Mutating a minibinder against UPF0310 protein F7R28_03565

Our target was UPF0310 protein F7R28_03565, from Betaproteobacteria.

Its sequence was: MSRRNWIAVASAEHARRGCAEPLNGFMQVCHGKRAPLQRVSPGDLVAYYAPTQRMGGGDRLQKFVSLGIVQAGEPYVFDAGGGFTPFRRDVAYVAAEEASILPLLEQFDFVEDPQRWGYKFRFGLFDISDHDMRLIARAMRADLKALGLETGSRSSGTPAAQATGAASSRQASLIA

The starting minibinder was: MLEEDIKELVEIMKKRGWSEEEIEKTLKRFKENVKKNEKNENAYHHLFIQFKEKAYYGPYYYR

Folding the sequences together gives this model.
Amino acid sequence: MSRRNWIAVASAEHARRGCAEPLNGFMQVCHGKRAPLQRVSPGDLVAYYAPTQRMGGGDRLQKFVSLGIVQAGEPYVFDAGGGFTPFRRDVAYVAAEEASILPLLEQFDFVEDPQRWGYKFRFGLFDISDHDMRLIARAMRADLKALGLETGSRSSGTPAAQATGAASSRQASLIA
Amino acid sequence: MLEEDIKELVEIMKKRGWSEEEIEKTLKRFKENVKKNEKNENAYHHLFIQFKEKAYYGPYYYR
């Protein structure tokens, strides 16, 4: 119930390095700052959004490129060389296909205006609803069961009236 | 916004050890891309995010 979902932002080339060994992956956000990673807890889900293929790229990718589960441990320093010592957290990445953000924009809870959606990504790491993470995971063709997203309900704390048959999970929300 | 974002990029690149030639070259590319996308606020934010990432990582390491 307290699991959070995060969008992290990086170029695709950088994000793909974090998931190159999926079971021993990492996340690094906000140019290596520690404080954003302290907001993330073990068991949280992270999806990486890549505006471009390359750092400082003039290209346009606009895709989610990896999806994973934050692992136990605390943020730790990584010596990247050249005096750059970013903080990281360990992530176990799941099988997922890259997926465009564009078809999802009008469906996201976190997007208040689909025509003015880019500013929030400047924060580099922000949390999203279960509904939004399900949209991302489905678009990426990931296993929602493996991510703990399978129930479909994203409503309030109102107990679902038992989803009864194929008439479905939506009738659970009638109690709200 | 643009002027403040450029100042931030320059500050980062100087701290990360970029040469003045590479800073000038990078800023030229950033401004050219901003001009190409001047009517697209979302594209501007994406450009800034990506050039900021480059500023932090570009001179020494990609990881």

However plausible they seem, the structures and binding effects that follow were all computed, not measured.

We began with H45L, in the binder's third helix, where His45 lay against the target's Gly118, Tyr119 and Arg122 and hydrogen-bonded to that arginine. The predicted effect was unfavorable for binding. The variant could not be placed reliably on the target, perhaps because leucine cannot supply that hydrogen bond. The starting design remained the current lead.

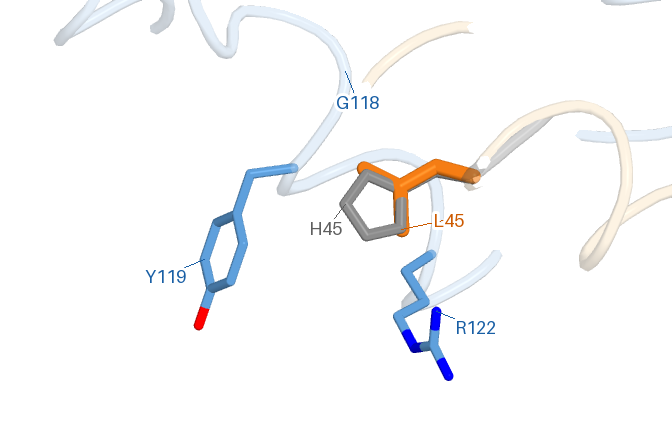
H45L, with the old side chain in gray, the new one in orange, and target residues Gly118, Tyr119 and Arg122 in blue. The close-ups each come from a single predicted structure, whose polar contacts are dashed; the description keeps to bonds found in a majority of the models.

R63W changed the binder's C-terminal residue, which had no consistent partner on the target. With tryptophan installed, the design was predicted to be an inferior binder. Its position on the target became uncertain, and the contacts did not explain why.

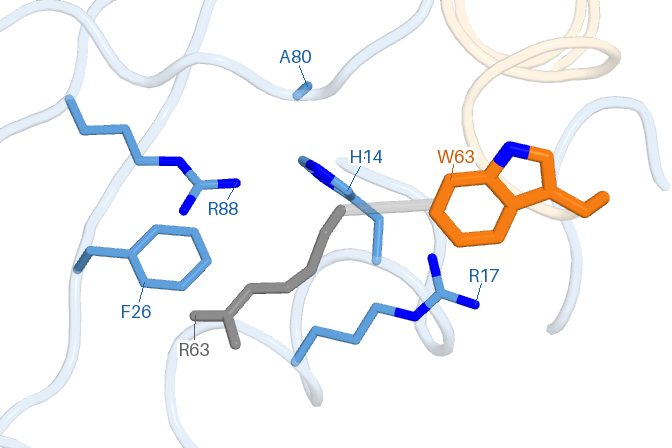
R63W, overlaid on the earlier design's pose, near target His14, Arg17 and Phe26.

In the same tail, Y61F removed the hydroxyl from a tyrosine that touched the target's Ala80. The modelling returned essentially unaltered binding. Phe61 rested against target Arg17 and Met55 instead, so one contact may have made up for another. The mutation was not kept.

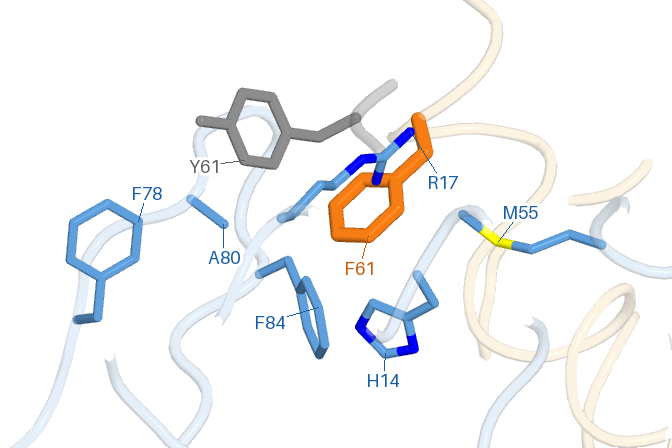
Y61F, with target Arg17, Met55 and Ala80.

The variant E53Q/Y61W changed that tyrosine together with Glu53 in the third helix, which touched target Met55 and hydrogen-bonded to the side chain and backbone of target Ser11. The computed effect on binding was unfavorable, and no dependable complex emerged. Ser11 may have preferred a charged acceptor, but neither mutation was tested alone.

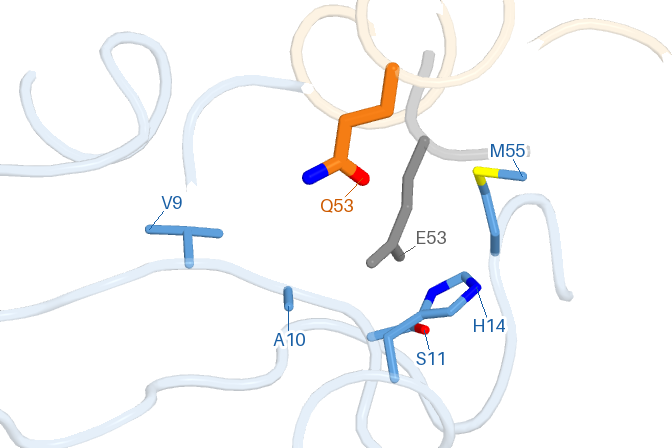
E53Q, with target Ser11, His14 and Met55.

One position along, K54Q replaced a lysine that lay across the target's Met55 and Gly56. Carrying glutamine, the design was expected to be a poorer binder. It had no well-defined binding mode, possibly because glutamine offered less hydrocarbon than the long stem of lysine.

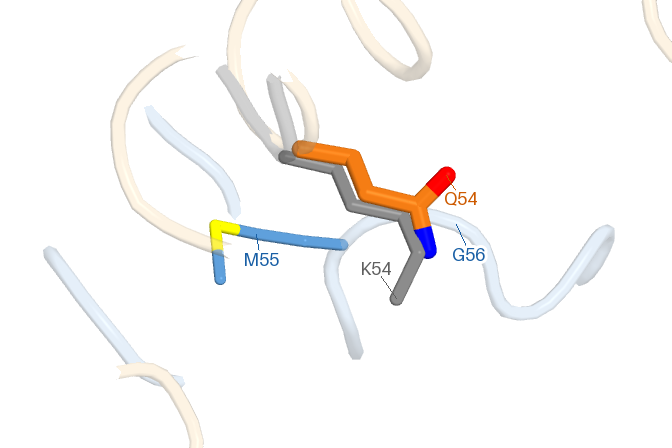
K54Q beside target Met55 and Gly56.

Over in the binder's first helix, R16F replaced an arginine that leaned on target Phe84. The prediction was impaired binding, with no trustworthy placement. Two phenylalanines can pack well together, but nothing here showed such a pairing, and the cause of the loss was unclear.

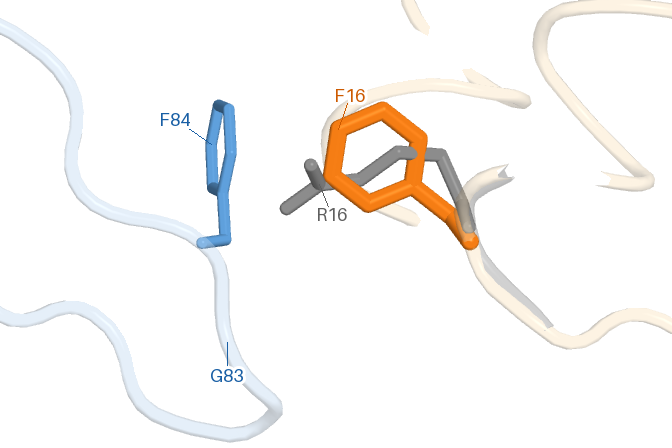
R16F, overlaid on the earlier design's pose, with target Gly83 and Phe84.

Still working from the starting design, we came to K52R, at a third-helix lysine that touched target His31. The modelled effect was favorable for binding. Arg52 hydrogen-bonded to the backbone of target Arg122, while binder Tyr57 gained contact with His31 and binder Tyr62 lost contact with target Met55. Arginine's longer reach and extra donors probably let it find a carbonyl that lysine had missed. This variant became the current lead.

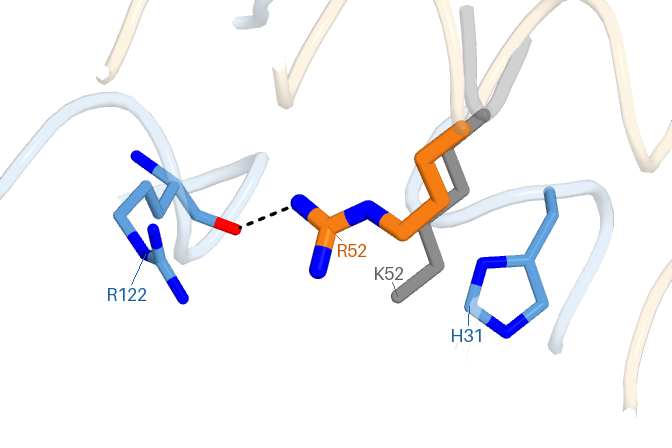
K52R, with target His31 and Arg122.

H45Y put a larger ring in place of the binder histidine that met target Gly118, Tyr119 and Arg122. With tyrosine there, the design was predicted to bind less well than the current lead, and its docking was uncertain. Taken with the leucine result, this suggested that the site needed histidine's particular combination of size and hydrogen bonding.

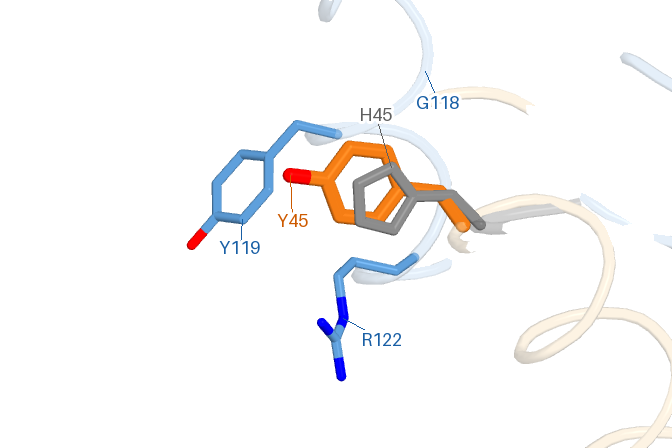
H45Y, with target Gly118, Tyr119 and Arg122.

Y57F altered a third-helix tyrosine that sat among target His14, His31, Met55 and Phe84 and hydrogen-bonded to target Gln28. The calculation showed binding about unchanged. Phe57 lost Gln28 and His14 but held the other contacts, which implied that the ring mattered more than its hydroxyl. The current lead kept tyrosine.

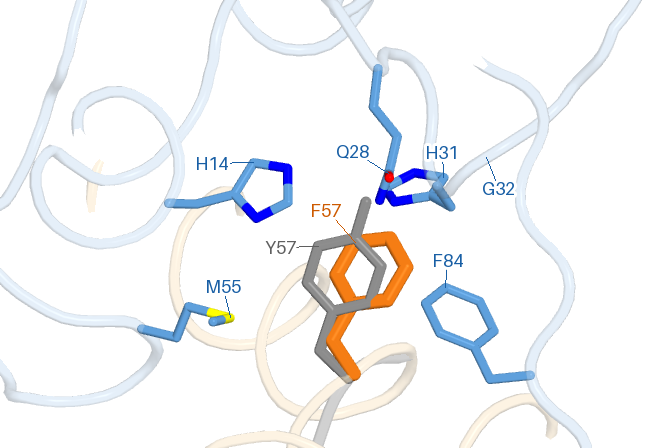
Y57F among target His14, Gln28, His31, Met55 and Phe84.

N40Y fell in the loop before the binder's third helix, where Asn40 only grazed target Arg60. The predicted effect was strongly unfavorable for binding. No convincing bound arrangement was found. A bulky ring may have fitted poorly in this loop, though so faint an original contact could not explain the size of the drop.

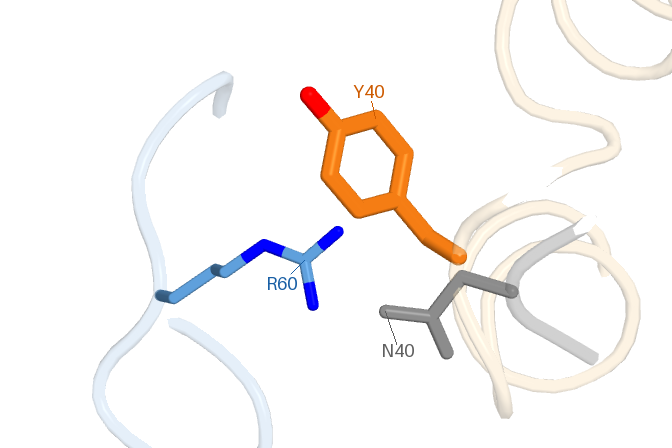
N40Y near target Arg60.

R16Y took us back to the first-helix arginine that rested on target Phe84. With this mutation, the design came out as an equivalent binder in the prediction, and it was not adopted. Tyr16 made no persistent contact, so touching Phe84 from here appeared dispensable. Why phenylalanine had fared worse remained open, since both the hydroxyl and the parent design differed.

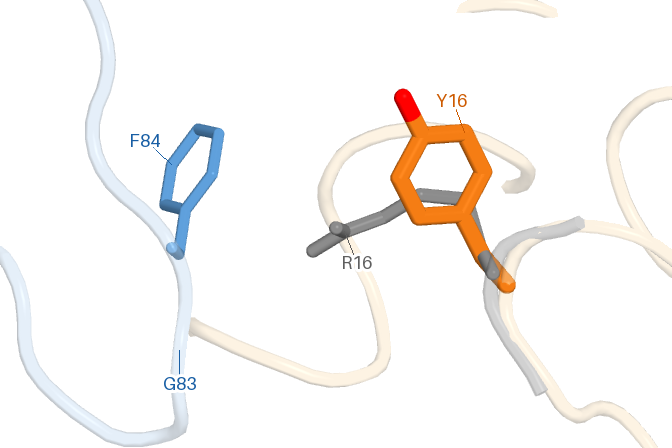
R16Y, with target Gly83 and Phe84.

Q50S shortened a residue midway along the third helix. Gln50 had hydrogen-bonded to target Thr52 and the backbone of Gly57, with a main-chain bond to Gly56. The modelling reported greatly improved binding. Ser50 preserved those bonds and added others to the backbone of target Arg54 and Gly56. Binder Ala43, Leu47 and Ile49 also gained contacts with target Arg60, Gly58 and Pro51, respectively. The smaller side chain likely let the helix settle closer to this glycine-rich loop. The variant, carrying Q50S/K52R, became the current lead.

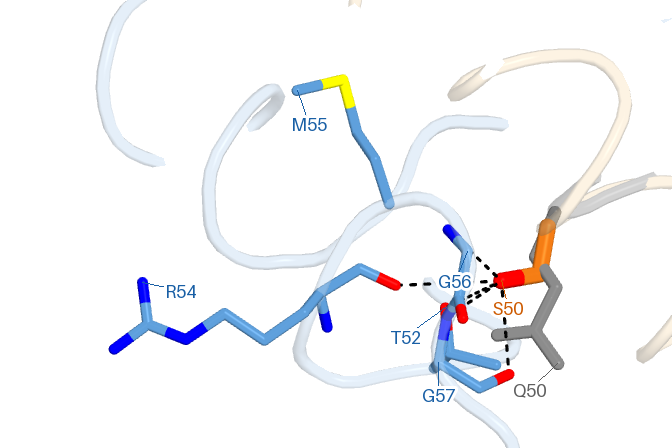
Q50S, with target Thr52, Arg54, Gly56 and Gly57.

A43M enlarged the third-helix alanine that now touched target Arg60. Its computed effect was neutral for binding. Met43 still met Arg60, and binder Asn42 gained packing against target Gly118, but binder Ile49 lost target Pro51. These shifts may have cancelled out, and the current lead stood.

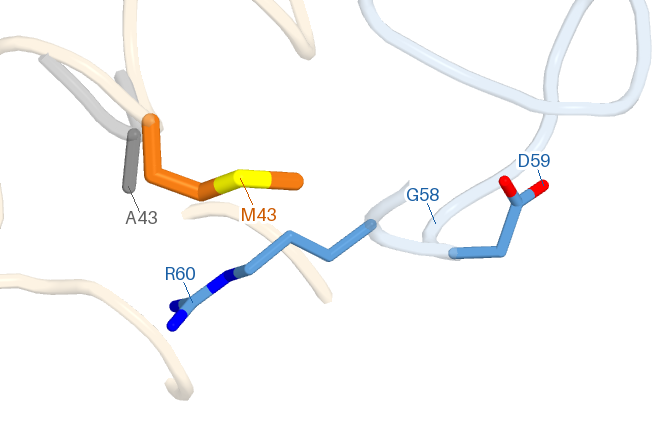
A43M, with target Gly58, Asp59 and Arg60.

K54L removed the charge from the binder position lying over target Met55 and Gly56. With leucine in place, the design was expected to bind about as well, and lysine was retained. Leu54 touched the same residues. Although glutamine had been tried on an earlier design, the comparison suggested that nonpolar surface counted for more here than charge.

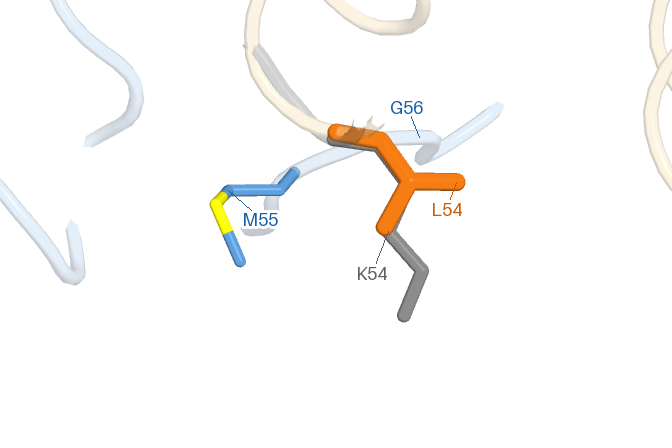
K54L beside target Met55 and Gly56.

N40D/A43M changed both the loop asparagine that brushed target Arg60 and the alanine that rested against it. The prediction was improved binding. Asp40 formed a salt bridge with Arg60 and Met43 lay against that arginine, while binder Asn42 and Ile49 gained packing with target Gly118 and Val9, respectively. Because A43M alone had made little difference, the new negative charge was the likely cause, perhaps helped by methionine. Both mutations entered the current lead.

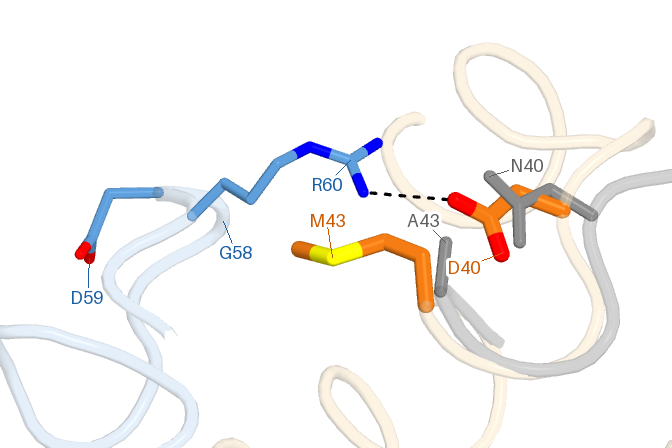
N40D/A43M, with target Gly58, Asp59 and Arg60.

D40Q/Y60L replaced that salt-bridging aspartate along with binder Tyr60, a tail residue touching target Gly82. The modelled effect was unfavorable for binding, and the pair was dropped. Gln40 made only a hydrogen bond to target Arg60, Leu60 touched target Gly82 and Phe84, and binder Ile49 lost target Val9. Losing the charge pair was a plausible cause, but the two mutations were not separated.

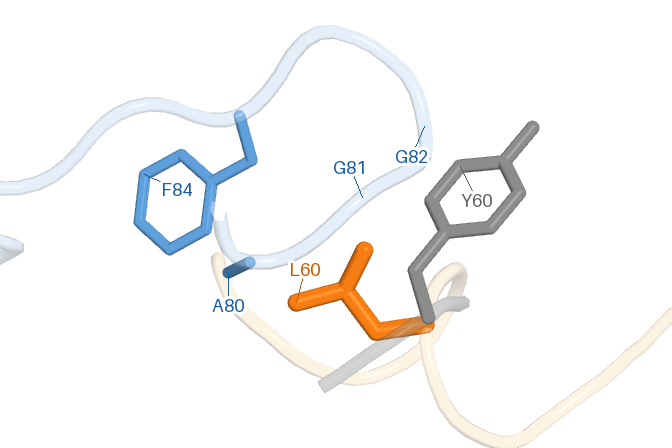
Y60L, with target Gly82 and Phe84.

The best design overall carried N40D/A43M/Q50S/K52R. It had a confidently modelled interface and was predicted to bind far better than the start.

Its sequence was: MLEEDIKELVEIMKKRGWSEEEIEKTLKRFKENVKKNEKDENMYHHLFISFREKAYYGPYYYR

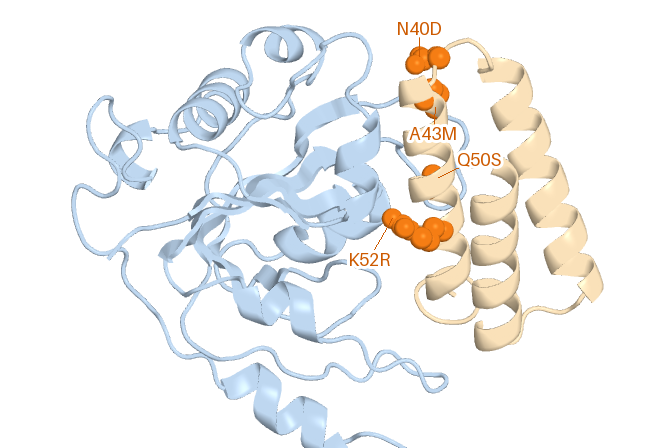
The whole final complex, with the target in pale blue, the binder in pale orange, and the side chains of N40D/A43M/Q50S/K52R as orange spheres.

So what did this target want? The binder's third helix carried most of the interface. The predictions favored, above all, a small hydrogen-bonding serine at binder position 50, against the target loop from Thr52 to Gly57. They also favored arginine at 52, reaching the backbone of target Arg122, and aspartate at 40, accompanied by methionine at 43, facing target Arg60. Binder Asn42, His46 and Ile49 made extensive contacts but were never varied.

Elsewhere on the binder, the predictions favored keeping histidine at 45, a side chain with ample hydrocarbon at 54 and, less certainly, glutamate at 53, while tyrosine or phenylalanine served at 57 and 61. They argued against leucine or tyrosine at 45, glutamine at 54, phenylalanine at 16, tryptophan at 63 and, most strongly, tyrosine at 40.